The target is the S4 domain-containing protein YaaA, from the Terrabacteria group.

Target sequence: MQIVKIDTPYITLGQLLKVLDVIQTGGQAKWFLAEHVVKVNGEEEDRRGRKIYPQDIVEIDGLEPVRVVAD

Starting nanobody binder, numbered sequentially along its chain: QLQLVESGGGLVQAGGSMRLSCAASRNVDFSAMGWHRQAPGKQRELVAKIASGIIVIADSVKGRFTISRDNTKNTVYLQMNSLKVEDTAVYYCAAKETGSTDWYWGQGTQVTVSS

Co-folded model of the target and the binder:
């Protein structure tokens, strides 16, 4: 499991994907989410604008699960 | 060309602390900097990275390791506390230039934790 520490109230799923280096630009998030299964707290998510809060768990196809936490 | 220069590795007793430093050889705008490690017989794994103020850290080192960055000097640090024998590895600095898809890697520095 990877831990992502944020100093804001939330980050978007698109921002998370970019930080994890699975995409290089925010614009690539749509392609990634169309081609790969992503789950937020066990629920499939295909919106790059989905808000990810502290304590959320994000599962990304091909990666270890990610937990977001407050810094 | 561009080099990442690591320092601070060595031998330390379990429960001890160590600080790694990595500086770029020239002033470059990096969108991300971080640390990976490779123990004997294992694959290289992410330890921690910092990108745009967001920190990604391996669960196995959370609460023990802290990453920080001095943006004005293109330097990244890894503070390692409460070291365990399983933290023994070669630690590699990595940095990604803004606008690039490629990562630059340092030569690696050995960290050995003795019981």
């Amino acid at each position: 499991m990877q831990i992502v520490k944020i100093d804001t109230p939330y980050i978007t799923l698109g921002q998370l994907l970019k930080v994890l280096d699975v995409i290089q630009t925010g614009g690539q998030a749509k392609w990634f989410l169309a081609e790969h299964v992503v789950k937020v707290n066990g629920e499939e998510e295909d919106r790059r604008g989905r808000k990810i809060y502290p304590q959320d768990i994000v599962e990304i196809d091909g990666l270890e699960p990610v937990r977001v936490v407050a810094d | 060309q561009l080099q990442l220069v690591e320092s601070g590795g060595g031998l330390v007793q379990a429960g001890g602390s160590m600080r790694l430093s990595c500086a770029a050889s020239r002033n470059v705008d990096f969108s991300a900097m971080g640390w990976h490690r490779q123990a004997p017989g294992k694959q290289r794994e992410l330890v921690a990275k910092i990108a745009s103020g967001i920190i990604v850290i391996a669960d196995s080192v959370k609460g023990r390791f802290t990453i920080s960055r001095d943006n004005t000097k293109n330097t990244v640090y890894l503070q390692m506390n409460s070291l365990k024998v399983e933290d023994t590895a070669v630690y590699y600095c990595a940095a990604k230039e803004t606008g690039s898809t490629d990562w630059y890697w340092g030569q690696g520095t050995q960290v050995t934790v003795s019981s």

All structures and outcomes described here are a model's predictions, plausible but not verified by measurement.

## Design 1: position 49

Q: What does isoleucine in place of Lys49, in the binder's CDR2, do?

A: Predicted binding is reduced, and the starting design remains the parent sequence. Neither version can be placed reliably on the target, so contacts cannot explain the difference.

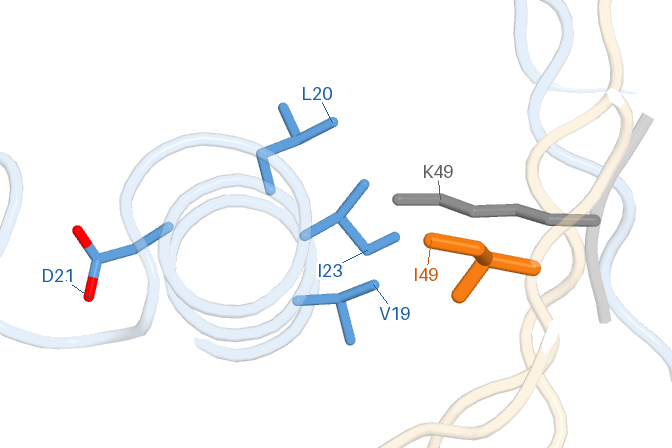
Isoleucine in place of Lys49, with the old side chain gray, the new one orange and target residues Val19, Leu20, Asp21 and Ile23 blue. Throughout, dashed lines are the polar contacts of just the one model drawn; the text follows the consensus of the predictions, so the two can differ.

## Design 2: position 57

Q: How does the binder fare with methionine in place of Ile57, also in CDR2?

A: It is predicted to bind more tightly, and the swap enters the parent sequence. A well-defined complex now emerges, in which Met57 forms a backbone-to-backbone hydrogen bond with target Ile3 and rests against target Ile3 and Lys5. Flexible, unbranched methionine may fit well over this target strand.

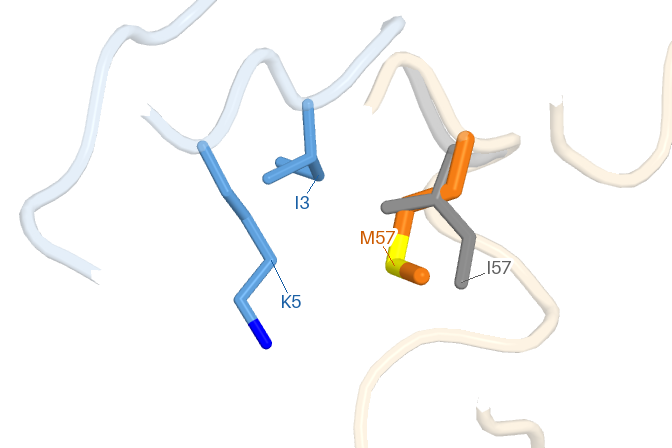
Methionine in place of Ile57, with target Ile3 and Lys5.

## Design 3: position 56

Q: What follows from methionine in place of the binder's neighbouring Val56?

A: Computed binding goes down sharply, so valine stays. Val56 nestles against a hydrophobic patch of target Val4, Val19 and Leu20, whereas the methionine design finds no dependable placement. The patch probably lacks room for a longer side chain.

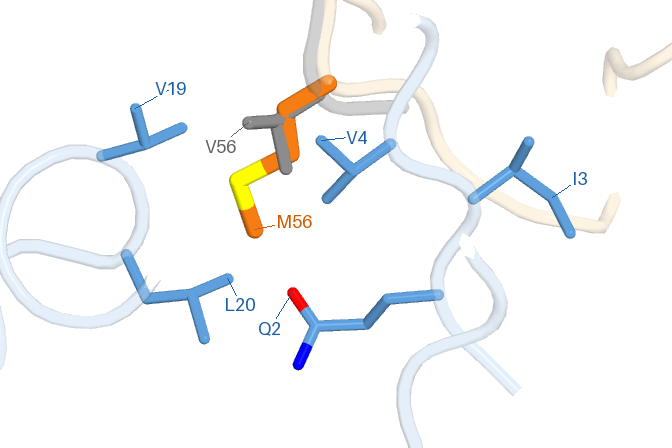
Methionine in place of Val56, with target residues including Val4, Val19 and Leu20.

## Design 4: positions 49 and 57

Q: What happens when the binder takes valine in place of Lys49 and aspartate in place of Met57?

A: The pair is expected to hurt badly and is dropped. In the parent sequence, Lys49 makes a salt bridge with target Asp21 and a hydrogen bond to the backbone of target Val19, while Met57 covers target Ile3 and Lys5. The new complex is too uncertain to read. Valine cannot make lysine's polar bonds, and aspartate is poorly suited to hydrophobic packing, so either swap could be responsible.

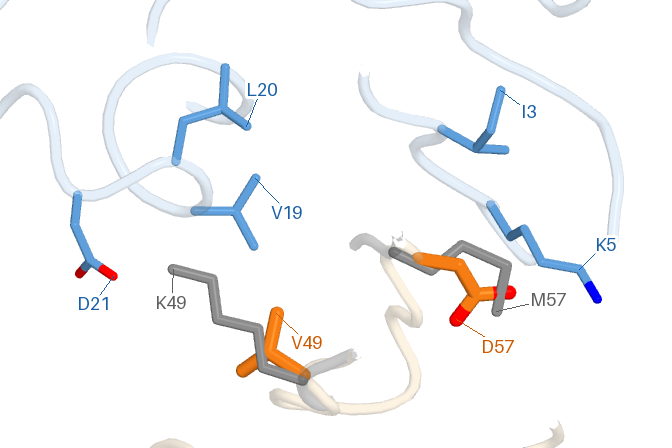
Valine in place of Lys49 and aspartate in place of Met57, overlaid on the parent complex with target Ile3, Lys5, Val19, Leu20 and Asp21.

## Design 5: positions 53 and 103

Q: How does the binder respond to leucine in place of both Gly53 in CDR2 and Trp103 in CDR3?

A: Predicted binding is greatly reduced, and neither swap is kept. Gly53 only grazes target Lys5 and Asp7, as Trp103 does target Asp21, yet the design loses its clear position on the target. Crowding at 53 or lost aromatic bulk at 103 might matter, but such faint contacts do not settle it.

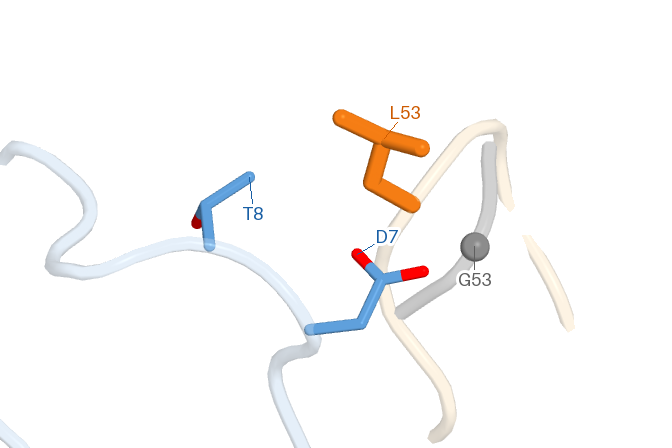
Leucine in place of Gly53, with target Asp7 and Thr8.

## Design 6: position 103

Q: What is the effect of tyrosine in place of the binder's Trp103?

A: Computed binding goes up, and Tyr103 joins Met57 in the parent sequence. Where tryptophan just brushes target Asp21, tyrosine lies against it and forms a hydrogen bond. A tyrosine hydroxyl is a good donor to a carboxylate, which likely explains the gain.

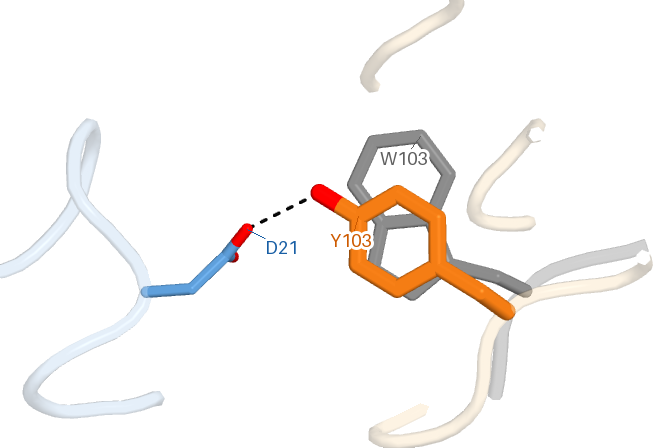
Tyrosine in place of Trp103, with target Asp21.

## Design 7: position 51

Q: What comes of arginine in place of Ala51 in the binder's CDR2?

A: The design is predicted to bind far more weakly, so alanine stays. Ala51 hardly reaches target Val19. Arginine leans on target Lys18 and Val19, hydrogen bonds to that lysine's backbone and forms a salt bridge with target Asp21. However, binder Lys96 loses its own bridge to Asp21, and binder Val56 loses contact with Val19. Arginine seems to displace interactions worth more than those it adds.

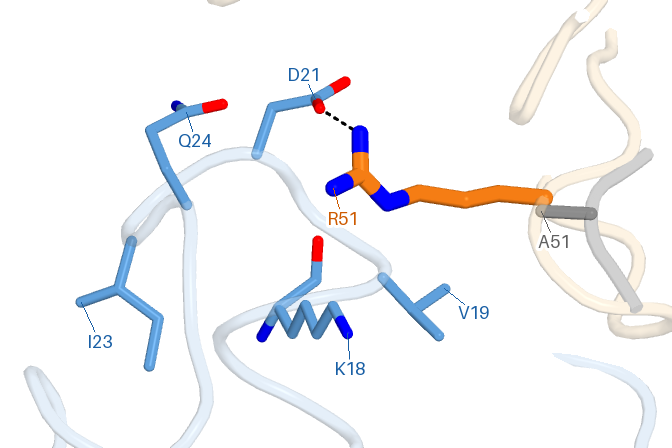
Arginine in place of Ala51, with target residues including Lys18, Val19 and Asp21.

## Design 8: position 103

Q: How does alanine in place of the binder's Tyr103 compare?

A: This swap is expected to hurt, and tyrosine is retained. Alanine makes no lasting contact with the target, giving up both the hydrogen bond and the packing with target Asp21. The position appears to benefit from reach and a well-placed donor.

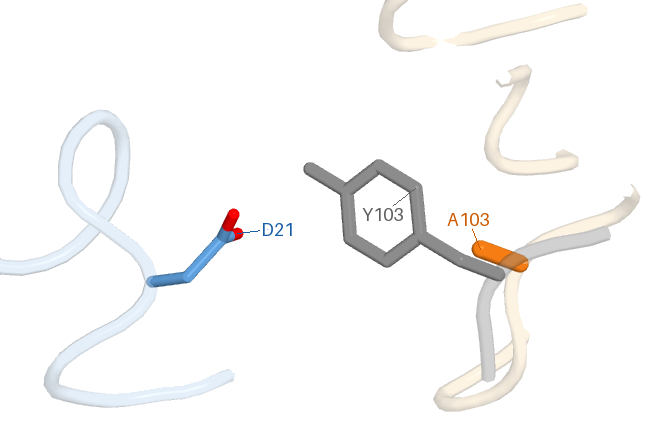
Alanine in place of Tyr103, with target Asp21.

## Design 9: positions 55 and 58

Q: What if the binder's CDR2 carries lysine in place of Ile55 and phenylalanine in place of Ala58?

A: Predicted binding is reduced, and the parent sequence stands. Lys55 keeps isoleucine's backbone hydrogen bond with target Lys5 and adds a salt bridge to target Asp71. Phe58 lies against target Gln2, where alanine only skims target Met1. Meanwhile, binder Val56 leaves target Val19 and Leu20, and binder Met57 shifts its packing from target Ile3 to Lys5. The lost hydrophobic contacts may outweigh the additions, though neither swap can be singled out.

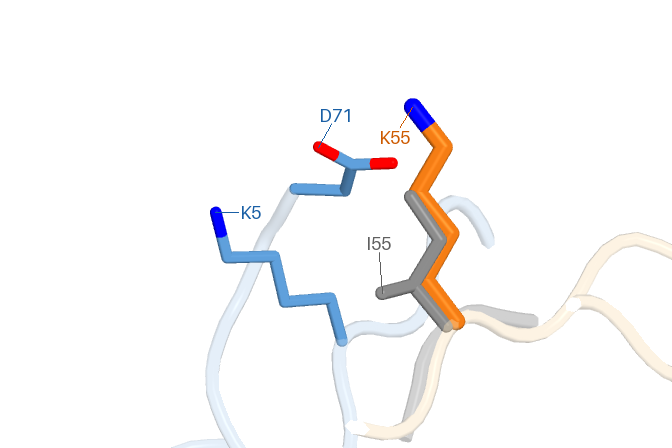
Lysine in place of Ile55, with target Lys5 and Asp71.

## Design 10: positions 58 and 103

Q: What do glutamate in place of Ala58 and isoleucine in place of Tyr103 do to the binder?

A: Computed binding goes down steeply, and both are discarded. Glu58 exchanges alanine's faint contact with target Met1 for a position near the equally negative target Glu64. Ile103 loses tyrosine's hold on target Asp21. Charge repulsion and the missing hydrogen bond could both contribute.

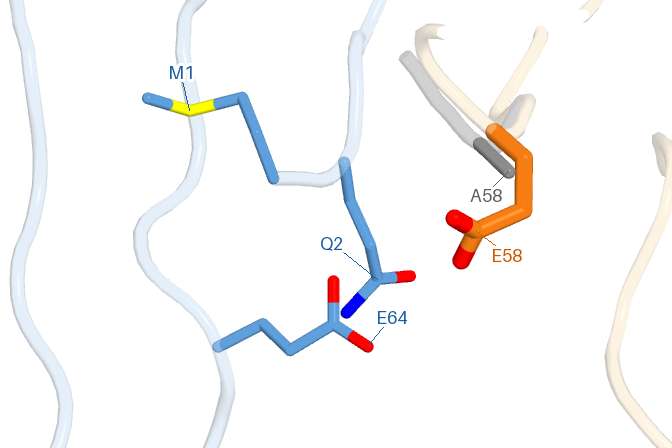
Glutamate in place of Ala58, with target Met1, Gln2 and Glu64.

## Design 11: positions 57 and 96

Q: How does the binder fare with leucine in place of Met57 and, in CDR3, histidine in place of Lys96?

A: It is predicted to bind much more weakly, so neither swap carries forward. In the parent sequence, Met57 holds target Ile3, while Lys96 forms a salt bridge with target Asp21 and a hydrogen bond with target Gln24. The new design has no reliable placement. Shorter, mostly neutral histidine is probably a poor substitute for lysine, but branched leucine may also fit badly.

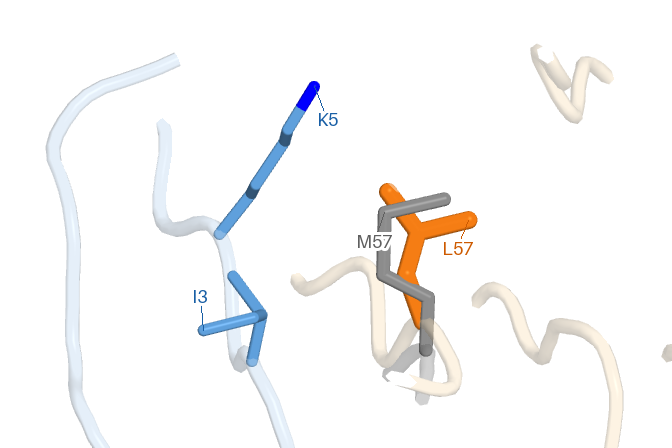
Leucine in place of Met57, with target Ile3 and Lys5.

## Design 12: position 49

Q: What happens with tryptophan in place of the binder's Lys49?

A: Predicted binding is greatly reduced, and lysine stays. Its bonds to target Asp21 and the backbone of target Val19 give way to an ill-defined complex. Every replacement tried here removes the positive charge and appears in a poorer design, suggesting that lysine's charged tip matters.

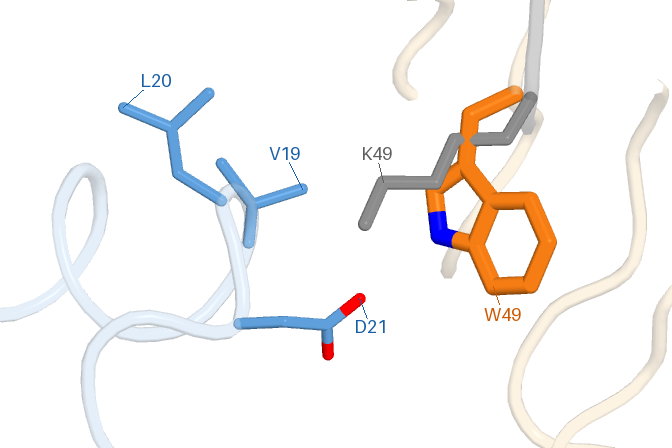
Tryptophan in place of Lys49, overlaid on the parent complex with target Val19, Leu20 and Asp21.

## Design 13: position 57

Q: What does restoring isoleucine in place of the binder's Met57 do?

A: Computed binding goes down, so methionine is kept. Both residues make the backbone hydrogen bond with target Ile3 and press against it. The contacts therefore do not explain the difference, although it agrees with design 2.

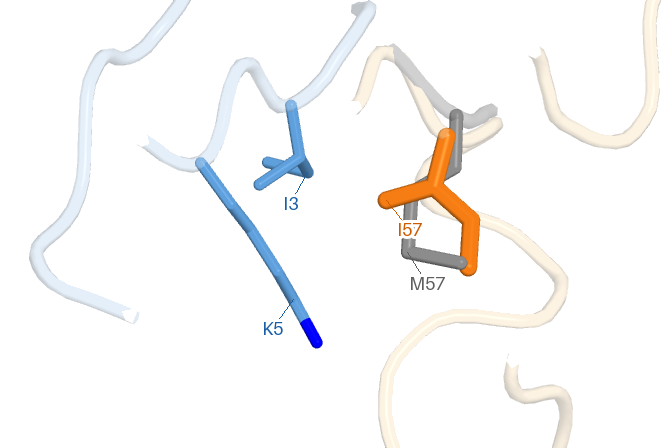
Isoleucine in place of Met57, with target Ile3 and Lys5.

## Design 14: positions 52 and 98

Q: What if the binder has phenylalanine in place of Ser52 in CDR2 and valine in place of Thr98 in CDR3?

A: The pair is expected to help, and both enter the parent sequence. Ser52 has no consistent partner, whereas Phe52 settles against Lys18 and Val19 on a target helix, although binder Val56 loses its packing with target Val19 and Leu20. Neither residue at 98 touches the target steadily. The ring is a tempting explanation, but this design cannot separate the two swaps.

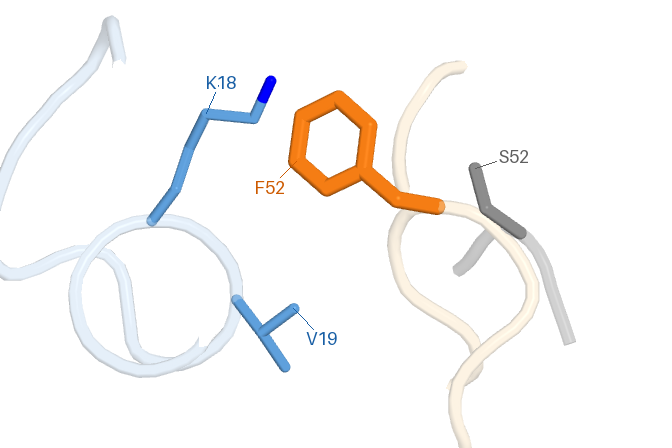
Phenylalanine in place of Ser52, with target Lys18 and Val19.

## Design 15: position 57

Q: How does tyrosine in place of the binder's Met57 turn out?

A: The design is predicted to bind far more weakly and is set aside. Met57 lies across target Ile3 and Lys5, but with tyrosine no trustworthy arrangement emerges. Since isoleucine also falls short, the site may prefer a slender, flexible chain to a branched or aromatic one.

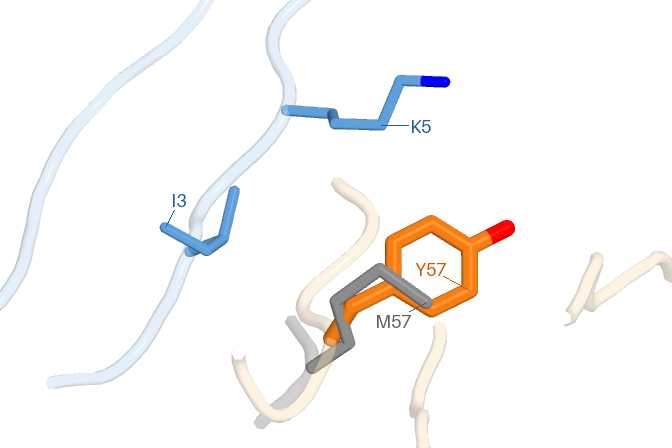
Tyrosine in place of Met57, with target Ile3 and Lys5.

## Design 16: position 52

Q: What is the effect of threonine in place of the binder's Phe52?

A: Predicted binding is essentially unchanged, and the parent sequence keeps Phe52. Threonine gives up the ring's contacts with target Lys18 and Val19, and binder Ile55 loses its packing with target Lys5. In return, binder Gly53 gains a backbone hydrogen bond with target Asp7, and binder Val56 regains target Val19 and Leu20. These changes may cancel, so the ring seems dispensable.

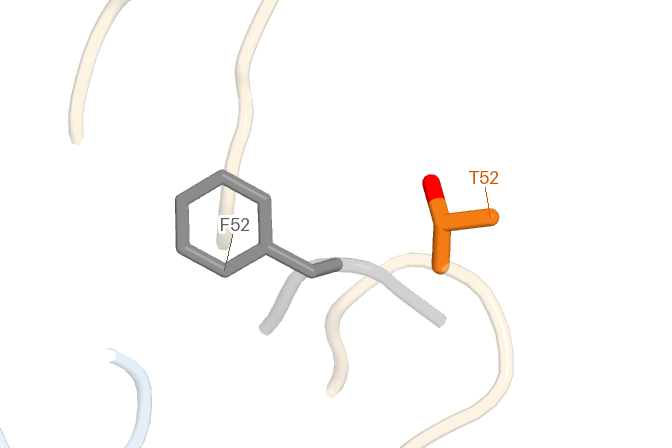
Threonine in place of Phe52, with the parent binder overlaid on the new complex and no target residue near enough to draw.

## Design 17: positions 52 and 100

Q: How does the binder respond to aspartate in place of Phe52 and, in CDR3, alanine in place of Ser100?

A: Predicted binding is improved, and both swaps are kept. Asp52 trades the ring's packing for a salt bridge with target Lys18. Binder Ile54 now meets target Ile11, and binder Val56 recovers target Leu20. Ala100, like serine, only grazes target Gln24. Charge pairing and better neighbouring packing plausibly explain the gain, though neither swap is tested alone.

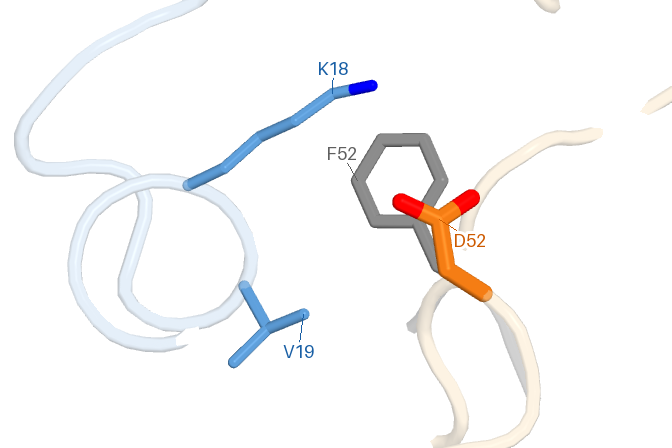
Aspartate in place of Phe52, with target Lys18 and Val19.

## What the predictions favor

Design 17 is the best overall and is predicted to bind far more tightly than the start. It carries Asp52, Met57, Val98, Ala100 and Tyr103, and its modelled interface is well defined.

Final sequence: QLQLVESGGGLVQAGGSMRLSCAASRNVDFSAMGWHRQAPGKQRELVAKIADGIIVMADSVKGRFTISRDNTKNTVYLQMNSLKVEDTAVYYCAAKEVGATDYYWGQGTQVTVSS

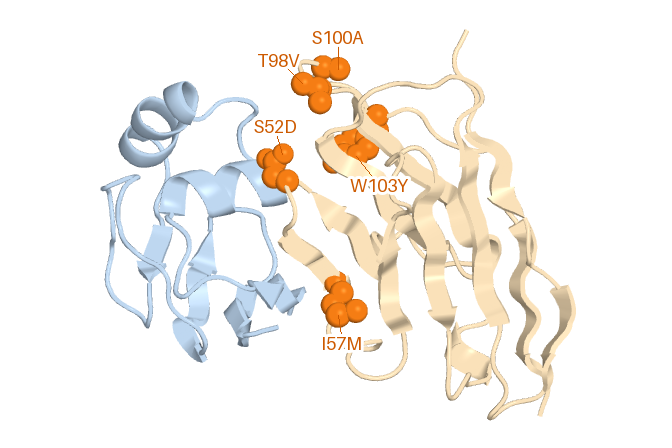
The whole final complex, with the target pale blue, the binder pale orange and side chains that differ from the start as orange spheres.

The predictions favor a binder that pairs its backbone with the target's N-terminal stretch: binder Ile55, Met57 and framework Asp59 hydrogen bond to target Lys5, Ile3 and Met1, respectively. Hydrophobic side chains support this pairing, with flexible methionine preferred at 57 and compact valine at 56, against target Val4 and Leu20. Binder Ala51 and Ile54 cover target Val19, and Ile54 also reaches target Ile11.

They also favor surrounding target Asp21 with positive charges at binder positions 49 and 96 and a tyrosine donor at 103. Aspartate at binder position 52 suits target Lys18, though that position tolerates varied side chains. The separate contributions of binder Val98 and Ala100 remain unknown.

In the binder, the predictions discourage long side chains at 51 and 56, isoleucine or tyrosine at 57, hydrophobic replacements for Lys49 and, less certainly, negative charge at 58. Added contacts are not expected to guarantee tighter binding, especially when they displace existing salt bridges or hydrophobic packing.